# Tuning a minibinder against SufU, a few side chains at a time

The surface our binder covers on the zinc-dependent sulfurtransferase SufU is mostly helical. The target's N-terminal helix lies beside a central helix and a stretch near the C-terminus, offering a mix of aromatic, aliphatic and charged side chains. All structures and outcomes here are computed rather than measured, with each mutation's effect inferred from how a structure prediction rates the interface.

Target sequence: MSDLNQLYSEVIMEHYENSPHRRELKDATHKERGHNPLCGDDITIYLKMNGDIIEDASFTGHGCAISQASTSMMIDLIKGKDKKEALRLVQEFIDMIHKKDVNLDELGDAQVLHGVSDFPARVKCALLAWKTLQEIL

Starting binder: SPLMRELRRLMERLVRLAQELLEKGKISDIDLLKVIPLMYYYDRHMERIRNGDTKNAEEIARALIEAARELIPILKRLQ

Backbone model:
Amino acid sequence: MSDLNQLYSEVIMEHYENSPHRRELKDATHKERGHNPLCGDDITIYLKMNGDIIEDASFTGHGCAISQASTSMMIDLIKGKDKKEALRLVQEFIDMIHKKDVNLDELGDAQVLHGVSDFPARVKCALLAWKTLQEIL
Amino acid sequence: SPLMRELRRLMERLVRLAQELLEKGKISDIDLLKVIPLMYYYDRHMERIRNGDTKNAEEIARALIEAARELIPILKRLQ
Repeated sequence: MSDLNQLYSEVIMEHYENSPHRRELKDATHKERGHNPLCGDDITIYLKMNGDIIEDASFTGHGCAISQASTSMMIDLIKGKDKKEALRLVQEFIDMIHKKDVNLDELGDAQVLHGVSDFPARVKCALLAWKTLQEIL
Repeated sequence: SPLMRELRRLMERLVRLAQELLEKGKISDIDLLKVIPLMYYYDRHMERIRNGDTKNAEEIARALIEAARELIPILKRLQ
């Protein structure tokens, strides 16, 4: 496997296997469950909001590797952002998965999930956390 | 260019093979995670070329071809 593909495979796997965000957040101000019956994903997103700022975020649950890596990447991206900016980034990610033109560089590690667009059966796995966050905010 | 035609051929073959395995339930999510980054890099490379950015294009194409040539046999064993 080439060095480039190996590197990005390792980033996705690190998010899936070793996310620092996979924990319950006991002082969460907001909490929302996302469930995808097609792939069996069942995640809960926790936020600690300070005014409009996402001060901390985490997730628990279970699901496929794509949904868990996507959740971890989302939290890396939106933590520390205000609600308005986080919602803007969420919409850019959703647009990316639906093959619309977006600024991929703004999406951090999550931009690599653009490749999911070629696998319709896994699109909902990639989107679950982001749509769940939309419900919270 | 002959290099770009070979890249497109290999990437189309890789995607078709991965899609077929996924439809038949023969590819794990972990194995699919090996294909997804390569598709991202390929799509990004093709977009840069369409926009006139050919810096390092040959080097990038060769790296993508090498990666596709490594993955295709792995996926074929899952058929």

The binder has 79 residues in three helices. Helix 2 lies across the target's Y8, I12, I66 and V112, helix 1 reaches the target's F119 and R122, and helix 3 sits by the target's N-terminus. Each variant is compared with the parent, the best design so far. Mutated positions always belong to the binder.

## 1. What do two conservative swaps near the target's N-terminus do?

The mutations are Y to F at position 41 and L to I at position 64. Y41 packs against and hydrogen bonds to the target's Y8, while L64 has no steady contact.

The pair is predicted to strengthen binding and becomes the parent. F41 gives up the hydrogen bond but touches the target's L4, N5 and Y8, and I64 grazes its M1. A plain ring may suit this largely nonpolar patch, though neither mutation is tested alone.

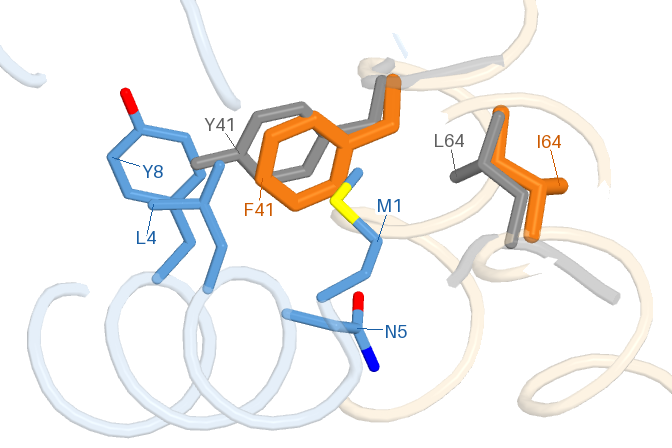
Y to F at 41 and L to I at 64 near the target's M1, L4, N5 and Y8, with old side chains gray, new ones orange and target residues blue. In every panel, a dashed line is a polar contact in that particular model; a bond that most other predictions lack is treated as absent in the text.

## 2. What if polar groups are rearranged across the interface?

This variant changes Q to T at position 19, I to Q at 36 and Y to F at 40. Q19 hydrogen bonds to the backbone of target D118, I36 rests on target I66, G115, V116 and F119, and Y40 hydrogen bonds to target Q111.

The modelled interaction gets much weaker. The hydrogen bonds from 19 and 40 disappear, and Q36 bonds to the target's backbone but leaves its I66. Burying an amide among nonpolar residues is probably costly, but all three mutations could contribute.

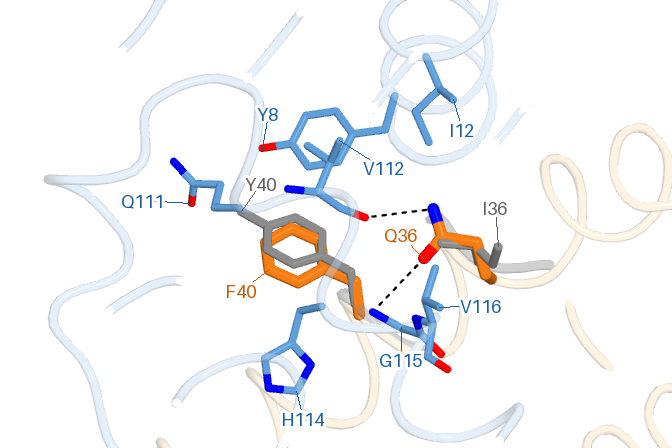
I to Q at 36 and Y to F at 40, with target Y8, Q111, V112, G115 and V116.

## 3. Can three leucines give way to two charges and a ring?

The changes are L to K at position 22, L to F at 32 and L to R at 33. L22 touches the target's F119, A121 and R122, L32 its F119, and L33 its I12.

The predicted effect is strongly negative, and the binder no longer settles into a reliable pose. With no contacts to read, we can only guess that K22 repels the target's R122, or that R33 brings charge into a greasy site.

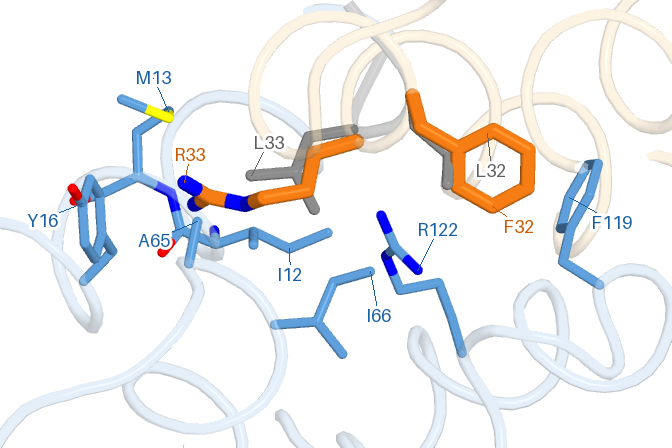
L to R at 33 and L to F at 32, laid onto the parent's pose beside target I12, I66, F119 and R122.

## 4. Does one methyl group matter at position 30?

The mutation is I to V at position 30, where the isoleucine leans on the target's M13 and Y16.

It is predicted to be neutral, so the parent stays. V30 only brushes the target's M13, which suggests that this packing contributes little.

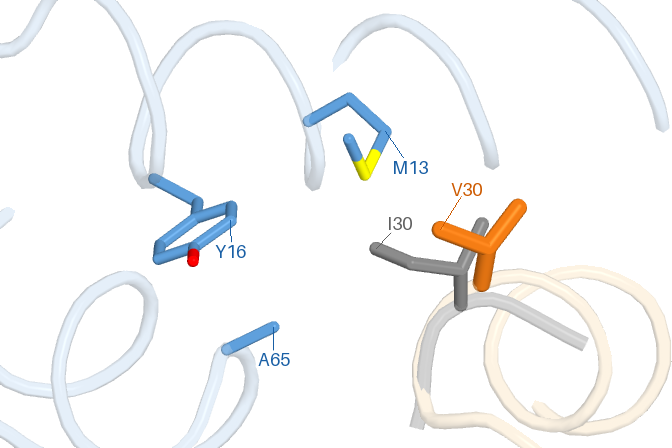
I to V at 30, with target M13, Y16 and A65.

## 5. How does an aromatic ring fare at position 33?

Here the only change is L to F at position 33. In the parent, this leucine packs against just the target's I12.

The variant is predicted to bind better and is carried forward. F33 spans the target's I12, M13, Y16, A65 and I66, and its backbone hydrogen bonds to target S9. Nearby, the binder's D29 gains a hydrogen bond to the backbone of target I66. The ring seems to fill a hydrophobic hollow between two target helices that leucine leaves partly empty.

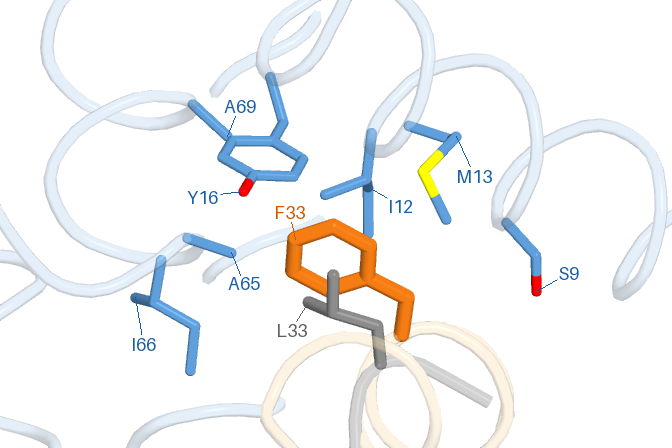
L to F at 33 among target I12, M13, Y16, A65 and I66.

## 6. What happens with an acid beside the target's arginine?

We go from L to D at position 22, replacing a side chain that lies against the target's F119, A121 and R122.

Predicted binding is essentially unchanged, and the mutation is not kept. D22 forms a salt bridge with target R122 but loses target A121, while the binder's D29 lets go of target I66. The gains and losses may cancel.

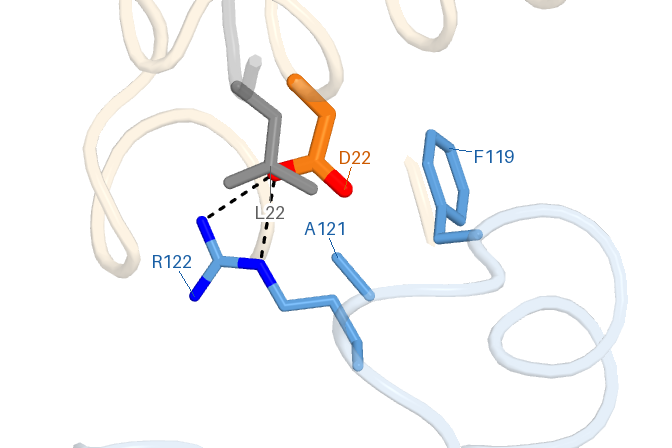
L to D at 22, with target F119, A121 and R122.

## 7. What comes of a smaller ring at 40 and a larger side chain at 67?

The mutations are Y to H at position 40 and A to L at 67. Y40 hydrogen bonds to target Q111 and packs on target V112, while A67 hardly reaches target S2.

Together they are predicted to weaken binding. H40 still bonds to the target's Q111 and L67 meets its S2 and N5, but the binder's V35 and I36 lose target F119 and I66, respectively. That looser packing may be the cost, though it cannot be assigned to either mutation.

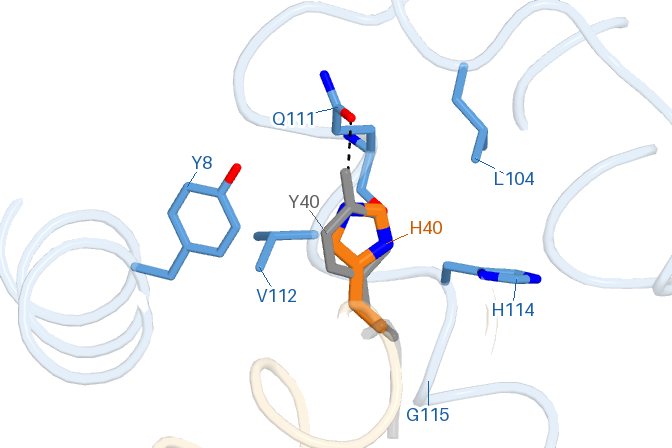
Y to H at 40, with target Y8, Q111 and V112.

## 8. How do an arginine and a tryptophan work together?

This variant has V to R at position 15 and F to W at 33. V15 skims the target's D118 and F119, and F33 occupies the hollow around its I12, Y16 and I66.

It is predicted to bind much worse, even though R15 makes a salt bridge with target D118. W33 touches the same residues as F33, but the binder's I36 loses its packing on target I66, and D29 its hydrogen bond there. The larger ring may be crowding its neighbors.

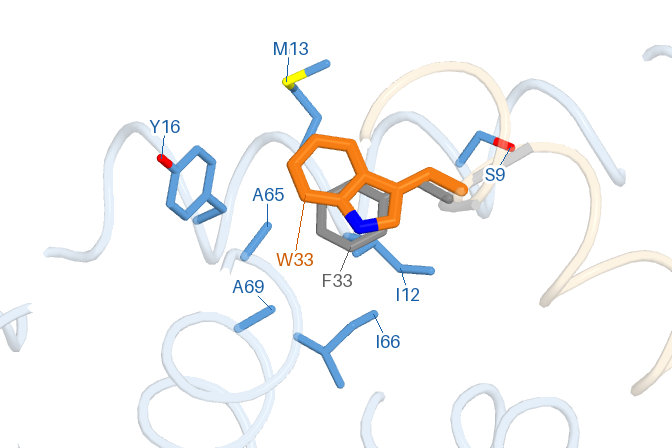
F to W at 33, with target I12, M13, Y16, A65 and I66.

## 9. Can a ring stand in for the aspartate at 29?

The change is D to F at position 29. D29 hydrogen bonds to the backbone of target A65 and I66 and forms a salt bridge with target R122.

The mutation is predicted to be strongly deleterious. F29 packs against the target's C64, A65, I66 and R122 but can make none of those polar bonds. Backbone NH groups at the start of a helix welcome a carboxylate, and covering them with a ring probably leaves them unsatisfied.

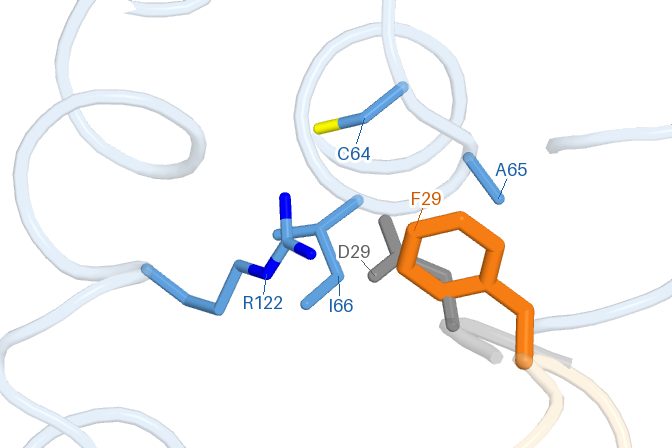
D to F at 29, with target C64, A65, I66 and R122.

## 10. What does a phenylalanine do at position 45?

This is H to F at position 45, a helix 2 residue with no steady hold on the target.

The predicted effect is neutral, and the parent is retained. F45 makes no lasting contact either, so its extra hydrophobicity presumably has nothing to act on.

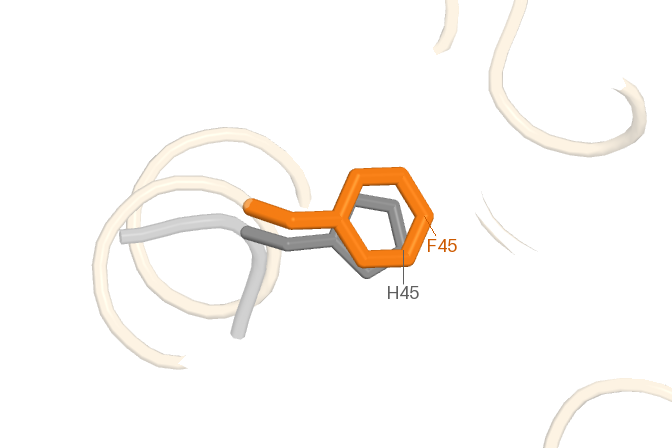
H to F at 45, with no target residue close enough to draw.

## 11. What does tryptophan at 33 do alone?

F to W at position 33 now comes by itself, replacing the ring that touches the target's I12, M13, Y16, A65 and I66.

Once more the modelled interaction is far weaker, so this mutation could account for variant 8 without the arginine. W33 additionally reaches target A69, but the binder's D29 and I36 again lose interactions with target I66, and I30 leaves target Y16. The hollow appears to fit phenylalanine, with leucine too small and tryptophan too bulky.

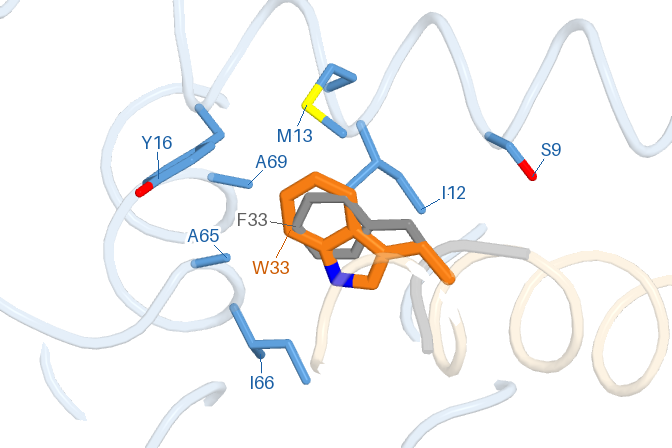
F to W at 33, with target I12, Y16, A65, I66 and A69.

## 12. How does valine at 30 behave next to F33?

I to V at position 30 returns, now in a parent carrying F33. I30 still sits on the target's M13 and Y16.

The swap is again predicted to be neutral and is left behind. V30 keeps both contacts this time, so either branched side chain seems adequate.

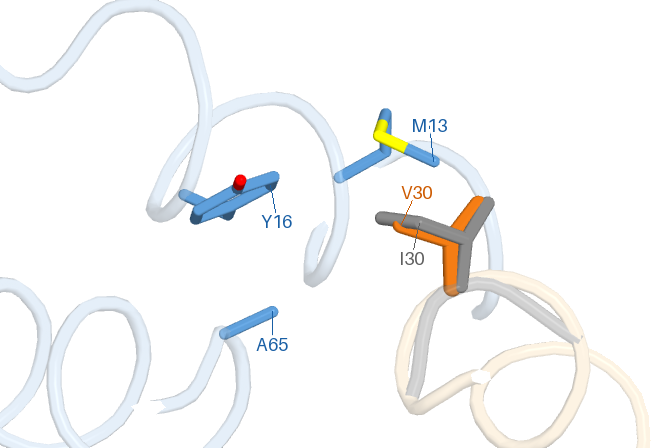
I to V at 30 beside target M13, Y16 and A65.

## 13. What if helix 2 trades a lysine for a ring and its proline for an acid?

The mutations are K to F at position 34 and P to E at 37. The backbone of K34 hydrogen bonds to target N5, and P37 nestles among target Y8, I12 and V112.

Binding is predicted to weaken sharply. F34 finds no steady partner, and E37 hydrogen bonds to the target's S9 while abandoning its Y8 and V112. A charge in this nonpolar spot is a plausible cause, but the two mutations are not separated.

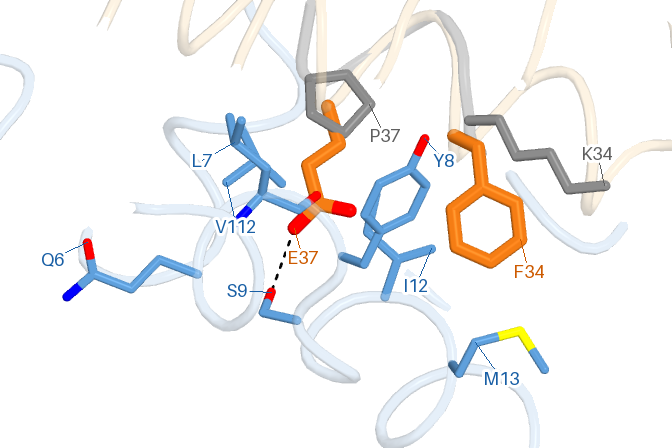
P to E at 37 and K to F at 34, with target Y8, S9, I12 and V112.

## 14. What does extra bulk do at position 63?

The variant carries A to F at position 63, where the alanine touches the target's M1.

The modelled interaction is about as strong as before, so the parent stands. F63 holds no steady contact, perhaps because the tip of the target's chain is too mobile to pack against.

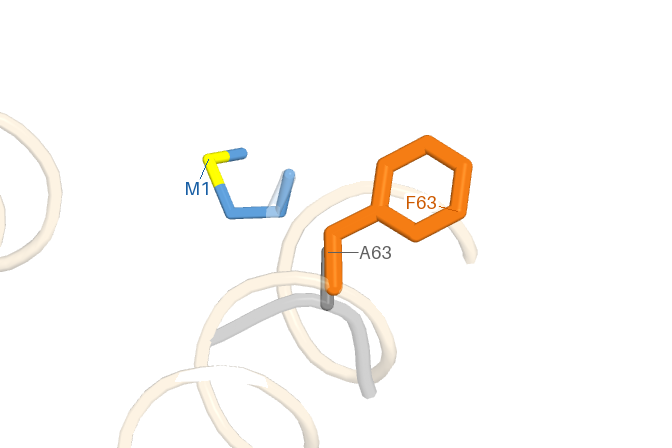
A to F at 63, with target M1.

## 15. What follows from shortening two side chains?

The changes are I to T at position 36 and E to D at 70. I36 packs against the target's I66, L113, G115 and V116, and E70 hydrogen bonds to its S2.

The predicted effect is large and negative. T36 touches the target's G115, V116 and F119 but not its I66 or L113, and D70 loses its partner. As in variant 2, a polar residue at 36 accompanies a steep drop, which is suggestive although neither variant isolates it.

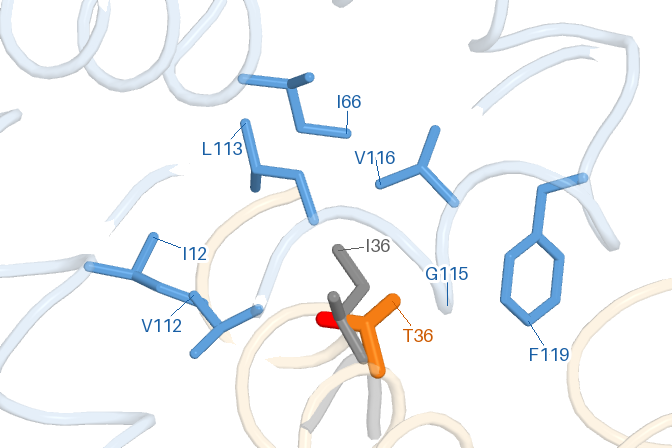
I to T at 36, with target I66, L113, G115, V116 and F119.

## 16. What does one mutation in each helix add up to?

This variant combines L to D at position 22, P to V at 37 and A to L at 67. L22 lies on target F119, A121 and R122, P37 on target Y8, I12 and V112, and A67 just grazes target S2.

The combination is predicted to be beneficial, and all three mutations enter the parent. V37 packs on the target's Y8, V11 and V112, and L67 also meets its Y8. D22 takes over the salt bridge to target R122 from D29, while F33 extends to target A69.

Replacing proline may regularize helix 2, and the packing around target Y8 may help. Still, D22 alone is predicted to be neutral, L67 also appears in the weaker variant 7, and V37 is never tested alone, so the credit belongs to the set.

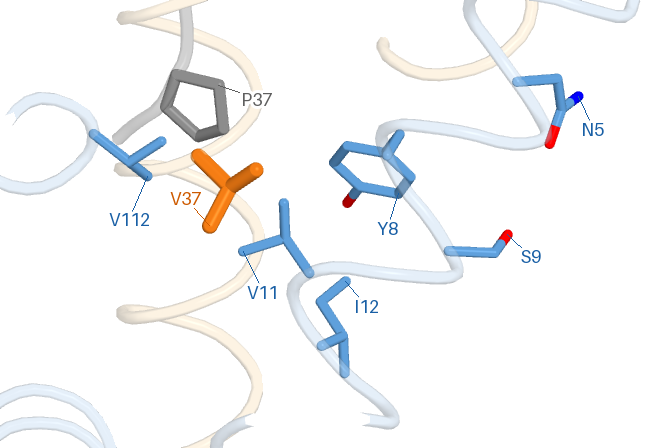
P to V at 37, with target Y8, V11, I12 and V112.

## 17. How does the start of helix 2 respond to methionine and two tyrosines?

The mutations are D to M at position 29, L to Y at 32 and K to Y at 34. D29 hydrogen bonds to the backbone of target A65, L32 touches target I66, F119 and R122, and K34 lies against target I12.

This variant is predicted to bind far worse. M29 packs on the target's C64, A65, I66 and R122 without the hydrogen bond, Y32 keeps the leucine's partners, and Y34 adds packing on target Y8. The binder's I36 loses target I66. Removing the carboxylate echoes variant 9, though crowding by the tyrosines could also matter.

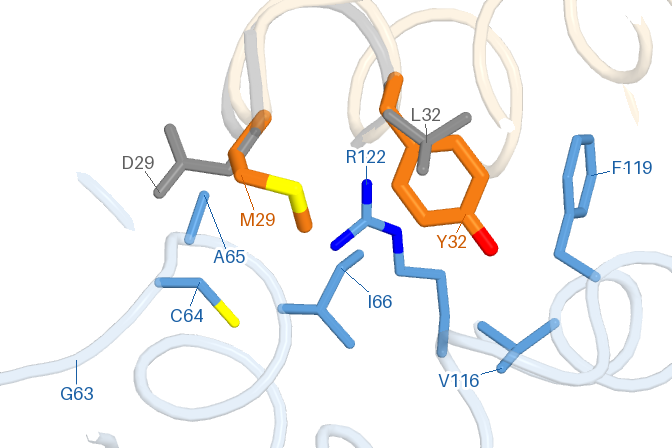
D to M at 29 and L to Y at 32, with target C64, A65, I66, F119 and R122.

## 18. Does a hydrogen bond to the target's first residue matter?

The mutation is E to N at position 59. E59 packs against the target's M1 and hydrogen bonds to its backbone.

Predicted binding holds about level, and the parent keeps E59. N59 has no steady contact, again suggesting that the tip of the target contributes little.

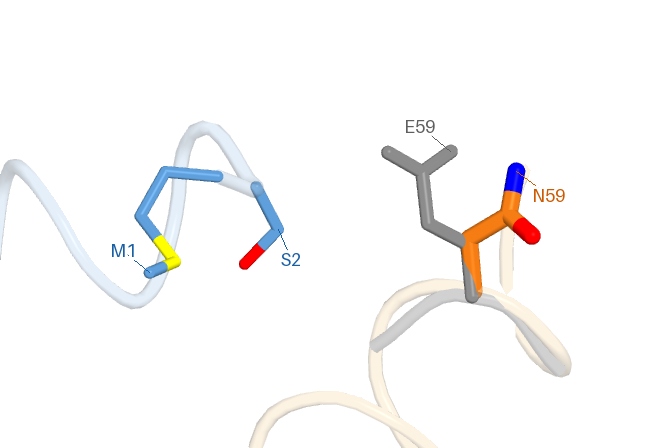
E to N at 59, with target M1 and S2.

## What this target wants from a binder

The best design is variant 16, which differs from the start by D22, F33, V37, F41, I64 and L67. It is predicted to bind far better than the starting binder, with a confidently modelled interface.

Best binder: SPLMRELRRLMERLVRLAQELDEKGKISDIDLFKVIVLMYFYDRHMERIRNGDTKNAEEIARAIIELARELIPILKRLQ

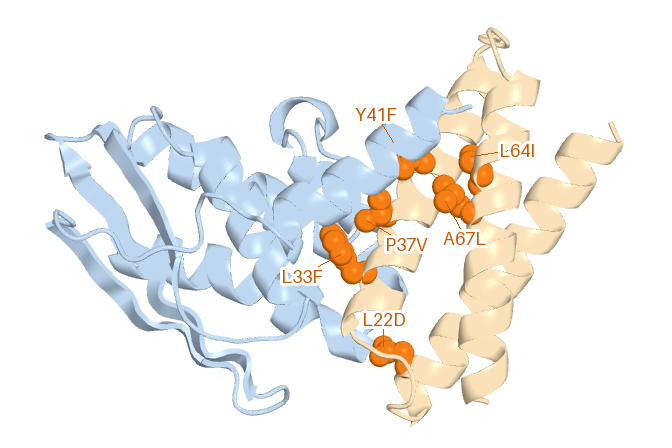
The final complex, with the target pale blue, the binder pale orange and side chains that differ from the start as orange spheres.

The predictions favor a well-fitted hydrophobic face on binder helix 2. Its clearest preference is phenylalanine at 33, lodged among the target's I12, Y16, I66, A69, M73 and L113. Less direct evidence supports isoleucine at 36, against target I66, L113, V116 and F119, and nonpolar V37, F41 and L67 around target Y8.

At the edges, the predictions favor aspartate at 29, facing the target's backbone near A65, and are consistent with keeping the hydrogen bonds from Q19 to target D118 and from Y40 to target Q111. Position 22 accepts leucine or aspartate beside target R122, and position 30 takes isoleucine or valine. The swaps tried at 45, 59 and 63 make little predicted difference.

The models argue against tryptophan at 33, a nonpolar replacement for D29 and, more tentatively, polar or charged side chains at 33, 36 and 37. Several variants gain a hydrogen bond or salt bridge and are still predicted to bind much worse, so a new contact is best judged alongside what it displaces.